Client: The target is a bacterial DUF3303 domain-containing protein: MLRRRVVSRCRFPALMLPRSGSDVSFTKENNMKFLVAYSSAPNVREEGYKAFAQMSDADDAADHPGVTLIGRWHNLGQGSGLAICESDDAAAVHAWAFNWNKILDVEIAPVLDDDECRTLVKGKLGL

The starting nanobody, numbered sequentially along the chain, is: EVQLVESGGGVVQPGGSLRLSCVASRITFTSSGVAWYRQTPGNQRDWLATIFPHWLELYADSVKGRFTVSRDNAKNTVYLQMNSLRPEDTALYYCRDKNDDYWGQGTLVTVSS

Predicted structure:
Amino acid sequence: MLRRRVVSRCRFPALMLPRSGSDVSFTKENNMKFLVAYSSAPNVREEGYKAFAQMSDADDAADHPGVTLIGRWHNLGQGSGLAICESDDAAAVHAWAFNWNKILDVEIAPVLDDDECRTLVKGKLGL
Amino acid sequence: EVQLVESGGGVVQPGGSLRLSCVASRITFTSSGVAWYRQTPGNQRDWLATIFPHWLELYADSVKGRFTVSRDNAKNTVYLQMNSLRPEDTALYYCRDKNDDYWGQGTLVTVSS
């Protein structure tokens, strides 16, 4: 059983300090990305759709404080969908999922974009 | 045609509680999101809380932990329970039906010693 714990108290080594001349962009890109995938049973889909369809952008923002939504896609025929989001706090992503957990099964997984994936793989493999 | 009526406002001391009601006629709240707002003179209406069909409740940061929105479908009524009231909570309080953008007339809440 793998227990993942976000280590918020890790000290930053000196190697993680921004370099002069280019450092603002690097420091602001430390947020983690998450896949948030949901599914619903047929008997509860309509309730979920009624709630979501009535949500404004402000309602949506209030539903996931501390989470930046990159994109969200819905597969209406299956009652399922997914989102890609960013946050520096895994608990914020779980709090978002928990708001919907009465009618949705929600999977949350950390993910990498293409550049993050290339960087990690090149480092690991010595490329 | 459609009417939303807020009630339950009044004068209360700081730290006190009030429960506001929003009753609809000629529509049912069962399938509708209902939001609470408040307004002080000369300012825009501030969103406070929304209850969506059945279970989803959203709150503005300024009222989290102090205000609770709830619904009684049998009475076609949405409530706003306000606890730990502060002088800055003094305002006209409105409910809003999110489907058709109807507003009530408001109920006045005054928090003062």

Consultant: All structures and binding effects here are computed, not measured.

Client: Is the S31I+G33L variant predicted to be a poorer binder than the starting design?

Consultant: Yes, far poorer. The binder's Ser31 and Gly33, in CDR1, both form backbone hydrogen bonds to target Gln54. The variant cannot be placed reliably; perhaps the bulkier side chains keep the loop from approaching that helix.

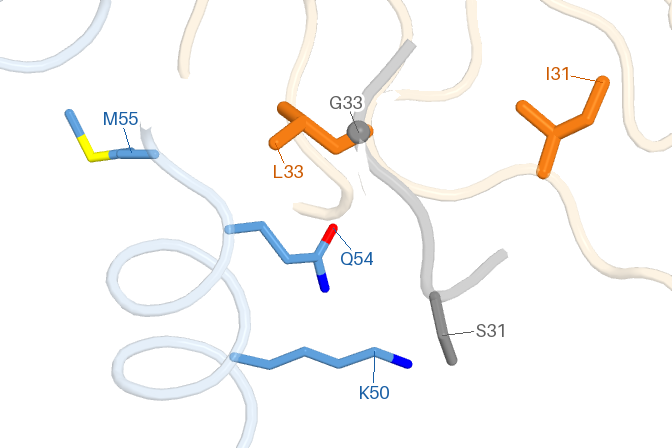
G33L and S31I near target Lys50, Gln54 and Met55, with old side chains gray, new ones orange and target residues blue. In every panel, a dashed line is a polar contact in that particular model; the description keeps to bonds found in a majority of the models.

Client: Claim: F52Y+L58D is predicted to bind better than the starting design. Agree or disagree?

Consultant: Disagree; it is predicted to bind much worse, with no dependable pose. In CDR2, the binder's Phe52 rests against target Ala51, Gln54, Met55 and Asp59, and its Leu58 against target Asp59, Ala62 and Asp63. An aspartate near those acids would plausibly be repelled.

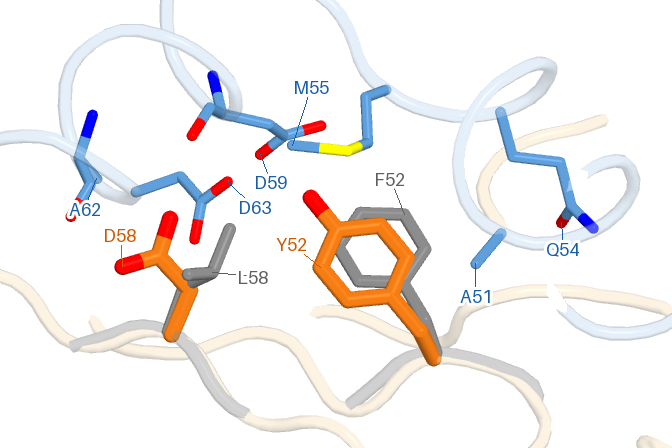
F52Y and L58D, laid onto the earlier pose, near target Met55, Asp59 and Asp63.

Client: Does S32L+F52N+L56F+L58F make a better binder?

Consultant: No, a far worse one by prediction, and its placement is uncertain. The binder loses its Phe52 ring, while larger rings replace Leu58 and Leu56, the latter lying against target Met55 and Trp100. Binder Ser32 only grazes target Gln54. No single mutation can be blamed.

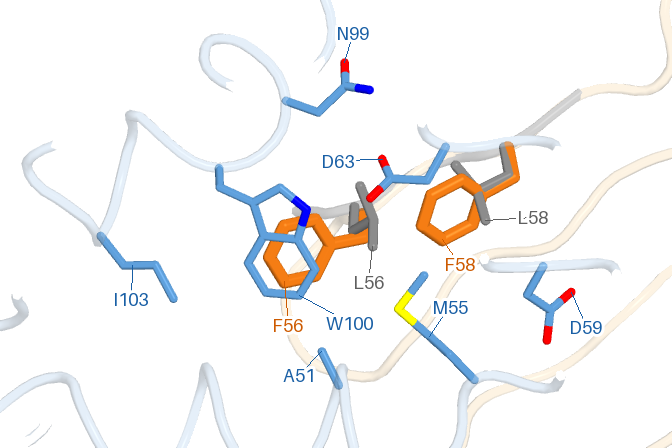
L56F and L58F, laid onto the earlier pose, near target Met55, Asp63 and Trp100.

Client: Could V34M+H54A+W55M+E57P boost affinity for the target?

Consultant: Yes, the predicted boost is large, and this becomes the current lead. Binder Ala54 gives up histidine's hydrogen bond to target Glu47, but still touches it and reaches Ile103. Binder Met55 keeps only Trp100 of the tryptophan's target partners, which included Lys102 and Ile103. Binder Leu56 leaves target Trp100 for Phe98 and forms a backbone-to-backbone hydrogen bond with target Asn99.

Smaller side chains may let CDR2 settle more closely. Binder Met34 and Pro57 make no lasting target contact, though proline could stiffen the loop; the credit belongs to the set.

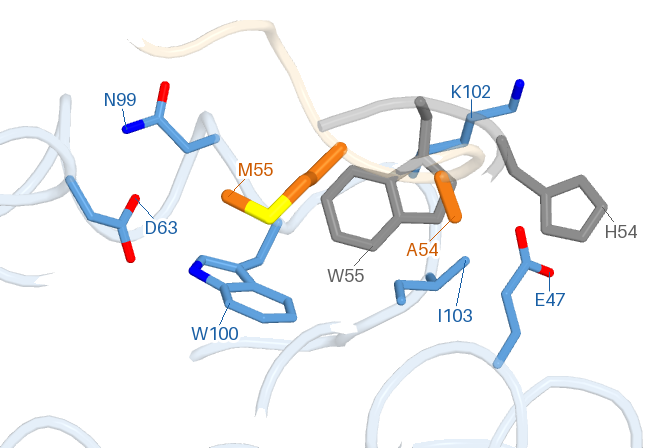
W55M and H54A near target Glu47, Trp100, Lys102 and Ile103.

Client: Is F52Y+A54I expected to bind more poorly than the current lead?

Consultant: Yes, much more poorly in the model. Binder Tyr52 adds hydrogen bonds to target Asp59 and the backbone of target Gln54 and Met55, while binder Ile54 adds contact with target Ala51 and Trp100. These gains don't explain the loss, although crowding or the cost of burying a hydroxyl might.

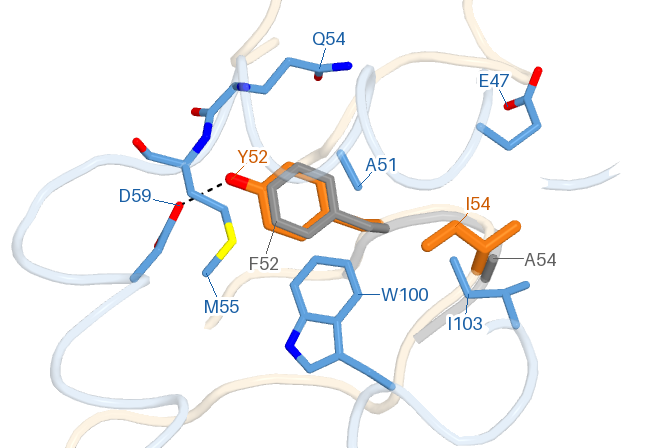
F52Y and A54I near target Ala51, Gln54, Asp59 and Trp100.

Client: Suppose I claim M55I+L58I beats the current lead. Do you agree?

Consultant: I disagree; predicted binding is worse. Binder Ile55 keeps target Trp100 and adds Ile103, and binder Ile58 has the same partners as leucine. The contacts offer no clear cause, but isoleucine branches next to the backbone and may fit less comfortably.

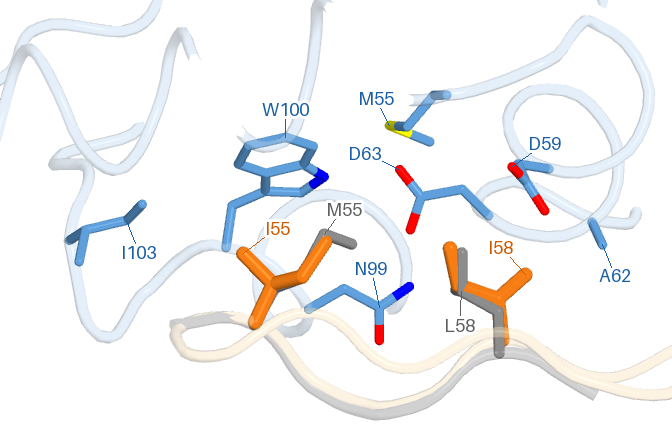
L58I and M55I near target Asp59, Asp63, Trp100 and Ile103.

Client: Does L56I+Y59I improve the binder?

Consultant: No, the model makes it worse. Binder Ile56 shifts from target Phe98 and Asn99 to Trp100, Lys102 and Ile103, losing the backbone bond to Asn99. Binder Thr50 also loses its hydrogen bond to target Asp59, and binder Ile59 lacks tyrosine's faint touch on target Ala62. CDR2 appears to be reseated, and the new contacts seem not to compensate.

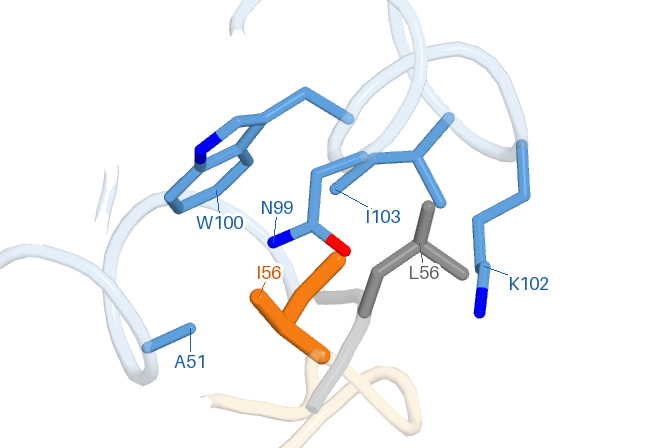
L56I near target Asn99, Trp100 and Ile103, with the old binder laid onto the new pose.

Client: Could F52I+M55K+K98Q+N99Y strengthen binding?

Consultant: No, it is predicted to weaken binding greatly, and no trustworthy pose emerges. The binder loses its Phe52 ring and puts a charge where its Met55 meets target Trp100. In CDR3, it loses the Lys98 salt bridge to target Asp59, while the replaced Asn99 only skims target Gln54. Several of these could contribute.

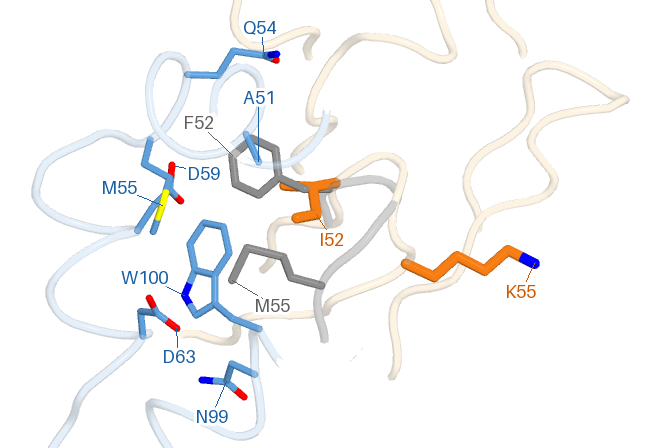
F52I and M55K, laid onto the earlier pose, near target Ala51, Met55 and Trp100.

Client: Is S32D+A54V a poorer binder than the current lead?

Consultant: No, it is predicted to be better, and it becomes the current lead. Where serine hardly reached target Gln54, binder Asp32 hydrogen-bonds to it and forms a salt bridge with target Lys50. Binder Val54 keeps alanine's partners, target Glu47 and Ile103. Binder Ser31 trades its bond to target Gln54 for one to Lys50, and the binder's Pro53 backbone bonds to target Lys102. The charge pairing is a plausible cause, though valine may help too.

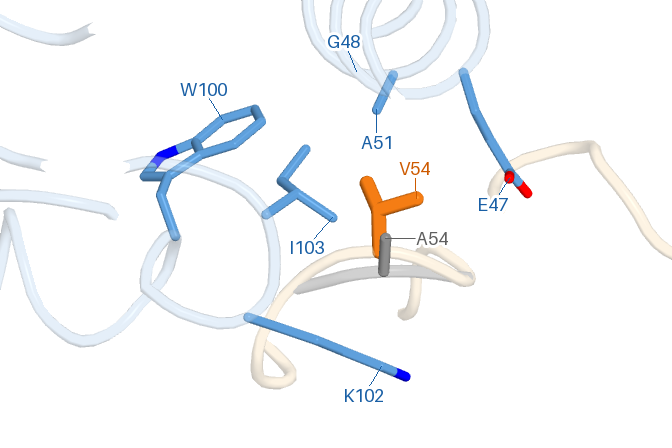
A54V near target Glu47, Lys102 and Ile103.

Client: Claim: S31Q+D32K+M55K+L58D binds better than the current lead. Agree or disagree?

Consultant: Disagree; it is computed to bind far worse. Binder Lys32 forfeits the salt bridge to target Lys50, and binder Gln31 loses serine's hydrogen bond to it. Binder Asp58 sits near the like charge of target Asp63. Binder Lys55 gains a salt bridge with that aspartate, apparently too little to offset the rest.

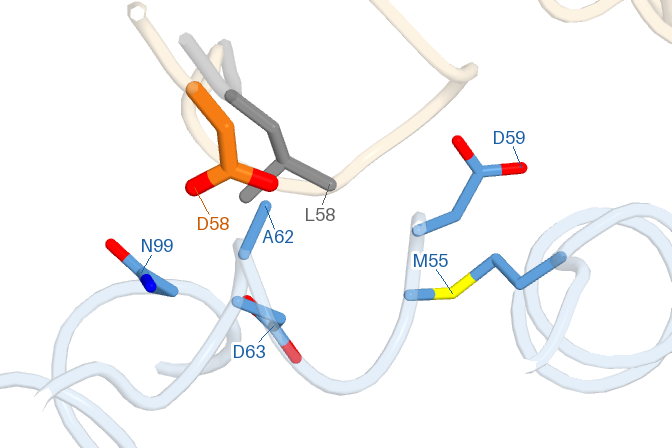
L58D near target Asp59, Ala62 and Asp63.

Client: Does F52W+L56I+L58R+N99L make it a better binder?

Consultant: No, it is predicted to be far worse, with no settled pose. Arginine at binder position 58 might seem suited to target Asp59 and Asp63, but it replaces a leucine already nestled there. The simultaneous changes to binder Phe52 and Leu56 also disturb established contacts, so arginine cannot be judged alone.

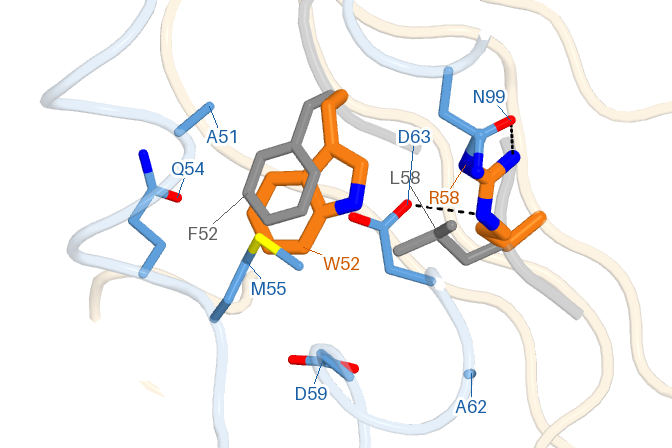
L58R and F52W near target Met55, Asp59 and Asp63.

Client: Could D32S+L56M raise affinity?

Consultant: No, the predicted affinity falls. Returning binder position 32 to serine removes the salt bridge to target Lys50 and the hydrogen bond to target Gln54. Binder Met56 preserves the backbone bond to target Asn99 but loses Phe98. This supports a role for the aspartate without isolating it.

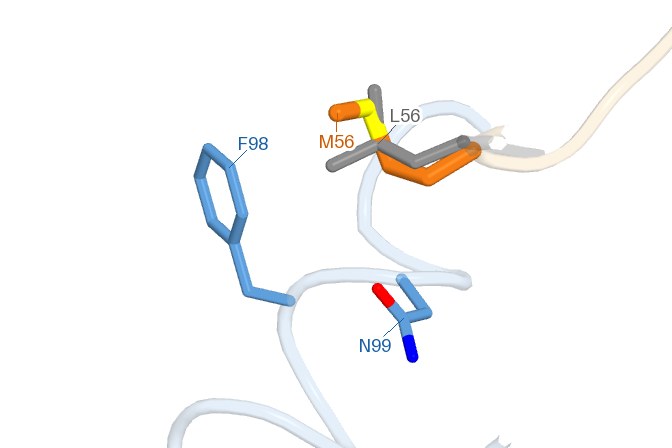
L56M near target Phe98 and Asn99.

Client: Is S31Y+V54T+L56M+Y59G a weaker binder than the current lead?

Consultant: Yes, far weaker by prediction. Binder Tyr31 leans on target Glu47 instead of bonding to Lys50. Binder Thr54, Met56 and Gly59 keep their predecessors' partners, yet the unchanged Asp32 loses its links to target Lys50 and Gln54, and Pro53 its bond to target Lys102. A bulky neighbor may disrupt the polar network of CDR1.

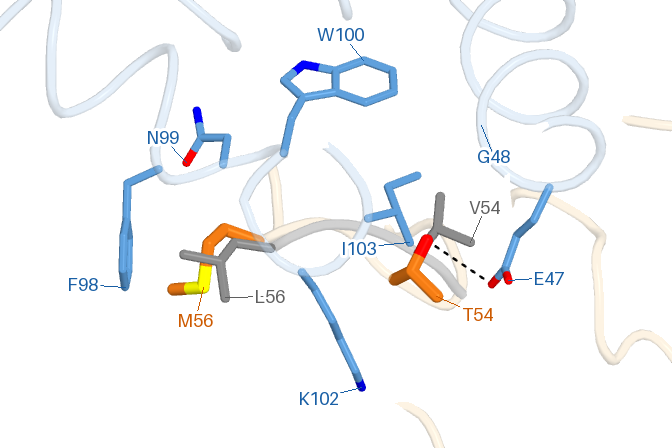
V54T and L56M near target Glu47, Phe98, Asn99 and Ile103.

Client: Would you agree that G33S+T50Y+Y59M+N99V outperforms the current lead?

Consultant: No, its predicted binding is much worse and its position unresolved. Binder Gly33 bonds through its backbone to target Gln54, and binder Thr50 hydrogen-bonds to target Asp59. Larger residues may not fit at these close approaches. The other mutations replace only marginal contacts.

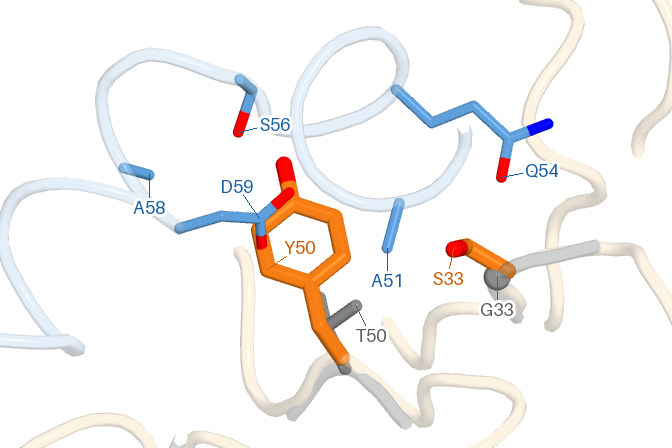
T50Y and G33S, laid onto the earlier pose, near target Gln54, Ala58 and Asp59.

Client: Does F52M+L58D give a better binder?

Consultant: No, a much worse one in the model. Binder Met52 keeps target Ala51 and Gln54 but loses Met55. Binder Asp58 gains a hydrogen bond to target Asn99, yet loses Asp59 and Ala62 and faces the negative charge of target Asp63. The CDR1 links to target Lys50 also vanish. Repulsion and the missing ring may both matter.

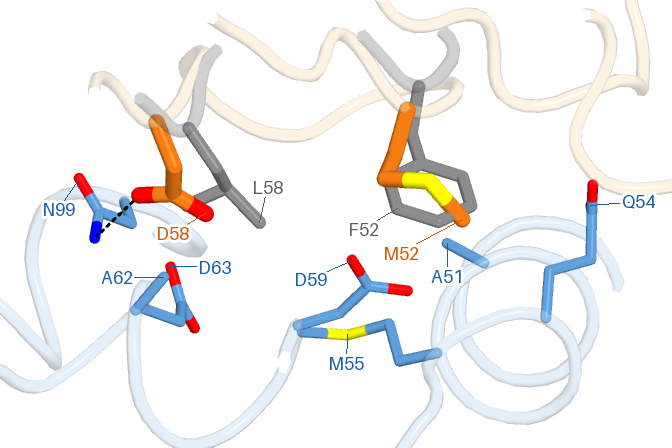
L58D and F52M near target Met55, Asp63 and Asn99.

Client: Could D32E+P53K+V54F+N99Q tighten binding?

Consultant: No, binding is expected to weaken. Binder Glu32 retains the negative charge but loses the salt bridge to target Lys50 and approaches the like-charged Glu47, suggesting that length matters too. Binder Lys53 lacks proline's backbone bond to target Lys102. Binder Phe54 and Gln99 add contact with target Lys102 and Gln54 respectively, without making up the difference.

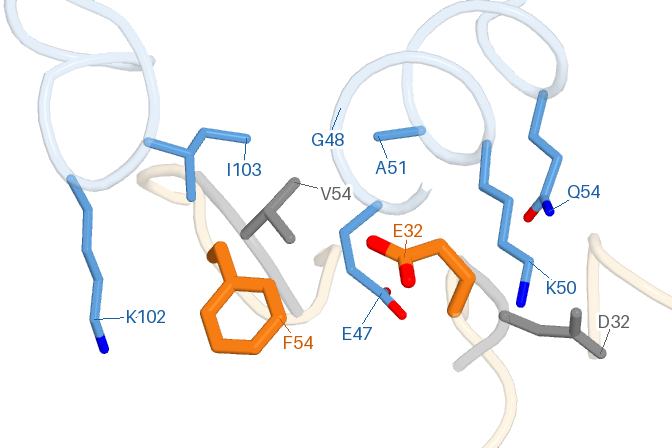
V54F and D32E near target Glu47, Lys50 and Ile103.

Client: Is F52Q+L56Q+Y59M+N99S poorer than the current lead?

Consultant: Yes, it is a poorer binder by prediction. Binder Gln52 hydrogen-bonds to the backbone of target Ala51 but loses the ring's contact with target Gln54 and Met55, and binder Asp32 loses its bond to target Gln54. Binder Gln56 keeps leucine's contacts, while Met59 and Ser99 remain peripheral. Reduced nonpolar contact is a plausible cause.

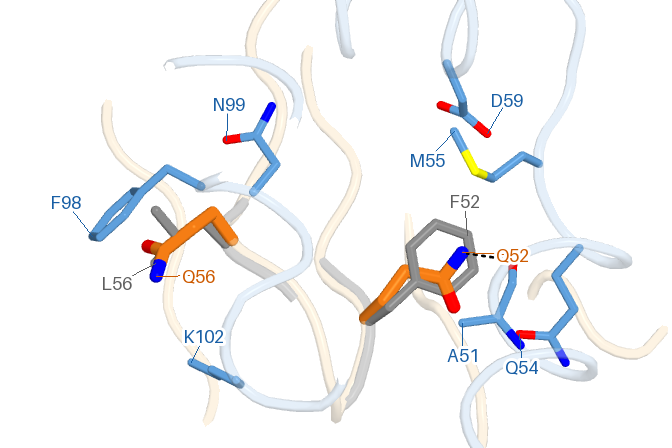
F52Q and L56Q near target Ala51, Met55, Phe98 and Asn99.

Client: Claim: L58Y+Y59Q is a better binder than the current lead. Agree or disagree?

Consultant: Disagree; it is modelled as far worse. Binder Tyr58 keeps target Asp59 and Ala62 but loses Asp63, and binder Gln59 makes no lasting contact. Binder Ser31, Asp32 and Thr50 lose hydrogen bonds too, so the larger ring may be shifting the whole interface.

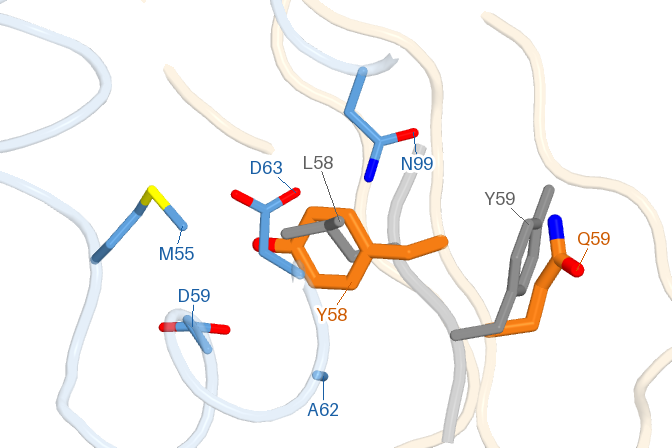
L58Y and Y59Q near target Asp59, Ala62 and Asp63.

Client: Does S31W+D32F+K98Q+N99Y make the nanobody bind better?

Consultant: No, it is predicted to bind much worse, with no credible pose. It removes the binder side chains behind the salt bridges to target Lys50 and Asp59. The added aromatic rings probably suit this polar stretch of helix poorly.

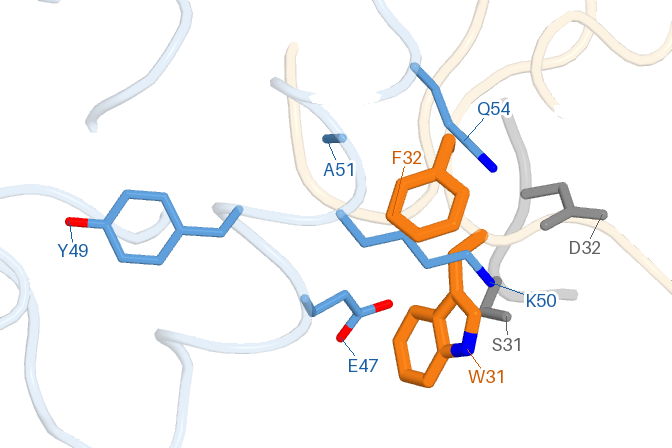
S31W and D32F, laid onto the earlier pose, near target Glu47, Lys50 and Gln54.

Client: Which design comes out best, and what does this target want?

Consultant: The best carries S32D+V34M+H54V+W55M+E57P, with a confidently modelled interface and far better predicted binding than the start: EVQLVESGGGVVQPGGSLRLSCVASRITFTSDGMAWYRQTPGNQRDWLATIFPVMLPLYADSVKGRFTVSRDNAKNTVYLQMNSLRPEDTALYYCRDKNDDYWGQGTLVTVSS

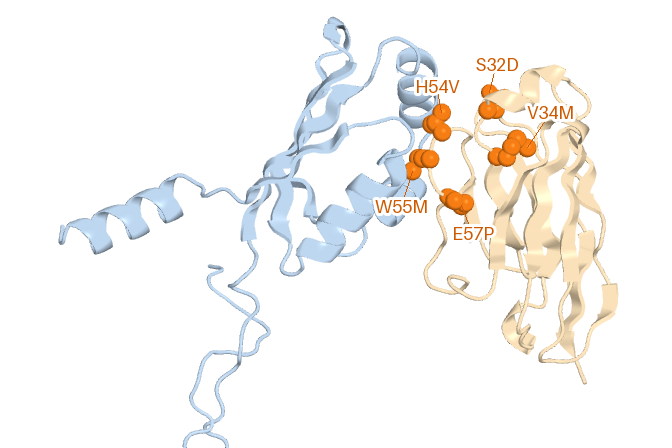
The final complex, with the target pale blue, the binder pale orange and side chains that differ from the start as orange spheres.

Consultant: The predictions favor small polar residues in CDR1: Ser31 and Asp32 facing target Lys50, with Asp32 and the Gly33 backbone bonding to target Gln54. Binder Thr50 and Lys98 supply a hydrogen bond and a salt bridge to target Asp59.

In CDR2 they favor nonpolar side chains of the right shape: Phe52 against target Ala51, Gln54 and Met55; a compact Val54 by target Glu47 and Ile103; and a flexible Met55 by target Trp100. Binder Leu56 meets target Phe98 and bonds to the backbone of target Asn99, and binder Pro53 bonds to target Lys102. Binder Leu58 covers target Asp59, Ala62 and Asp63, with framework Trp47 alongside on target Ala58 and Ala62.

Mutations always come in groups here, so individual effects are inferred. Still, the predictions argue against bulk at binder positions 31 to 33, an acid at 58, replacing Phe52, Leu56 or Leu58, and giving up either salt bridge. They favor a well-seated loop over simply adding contacts.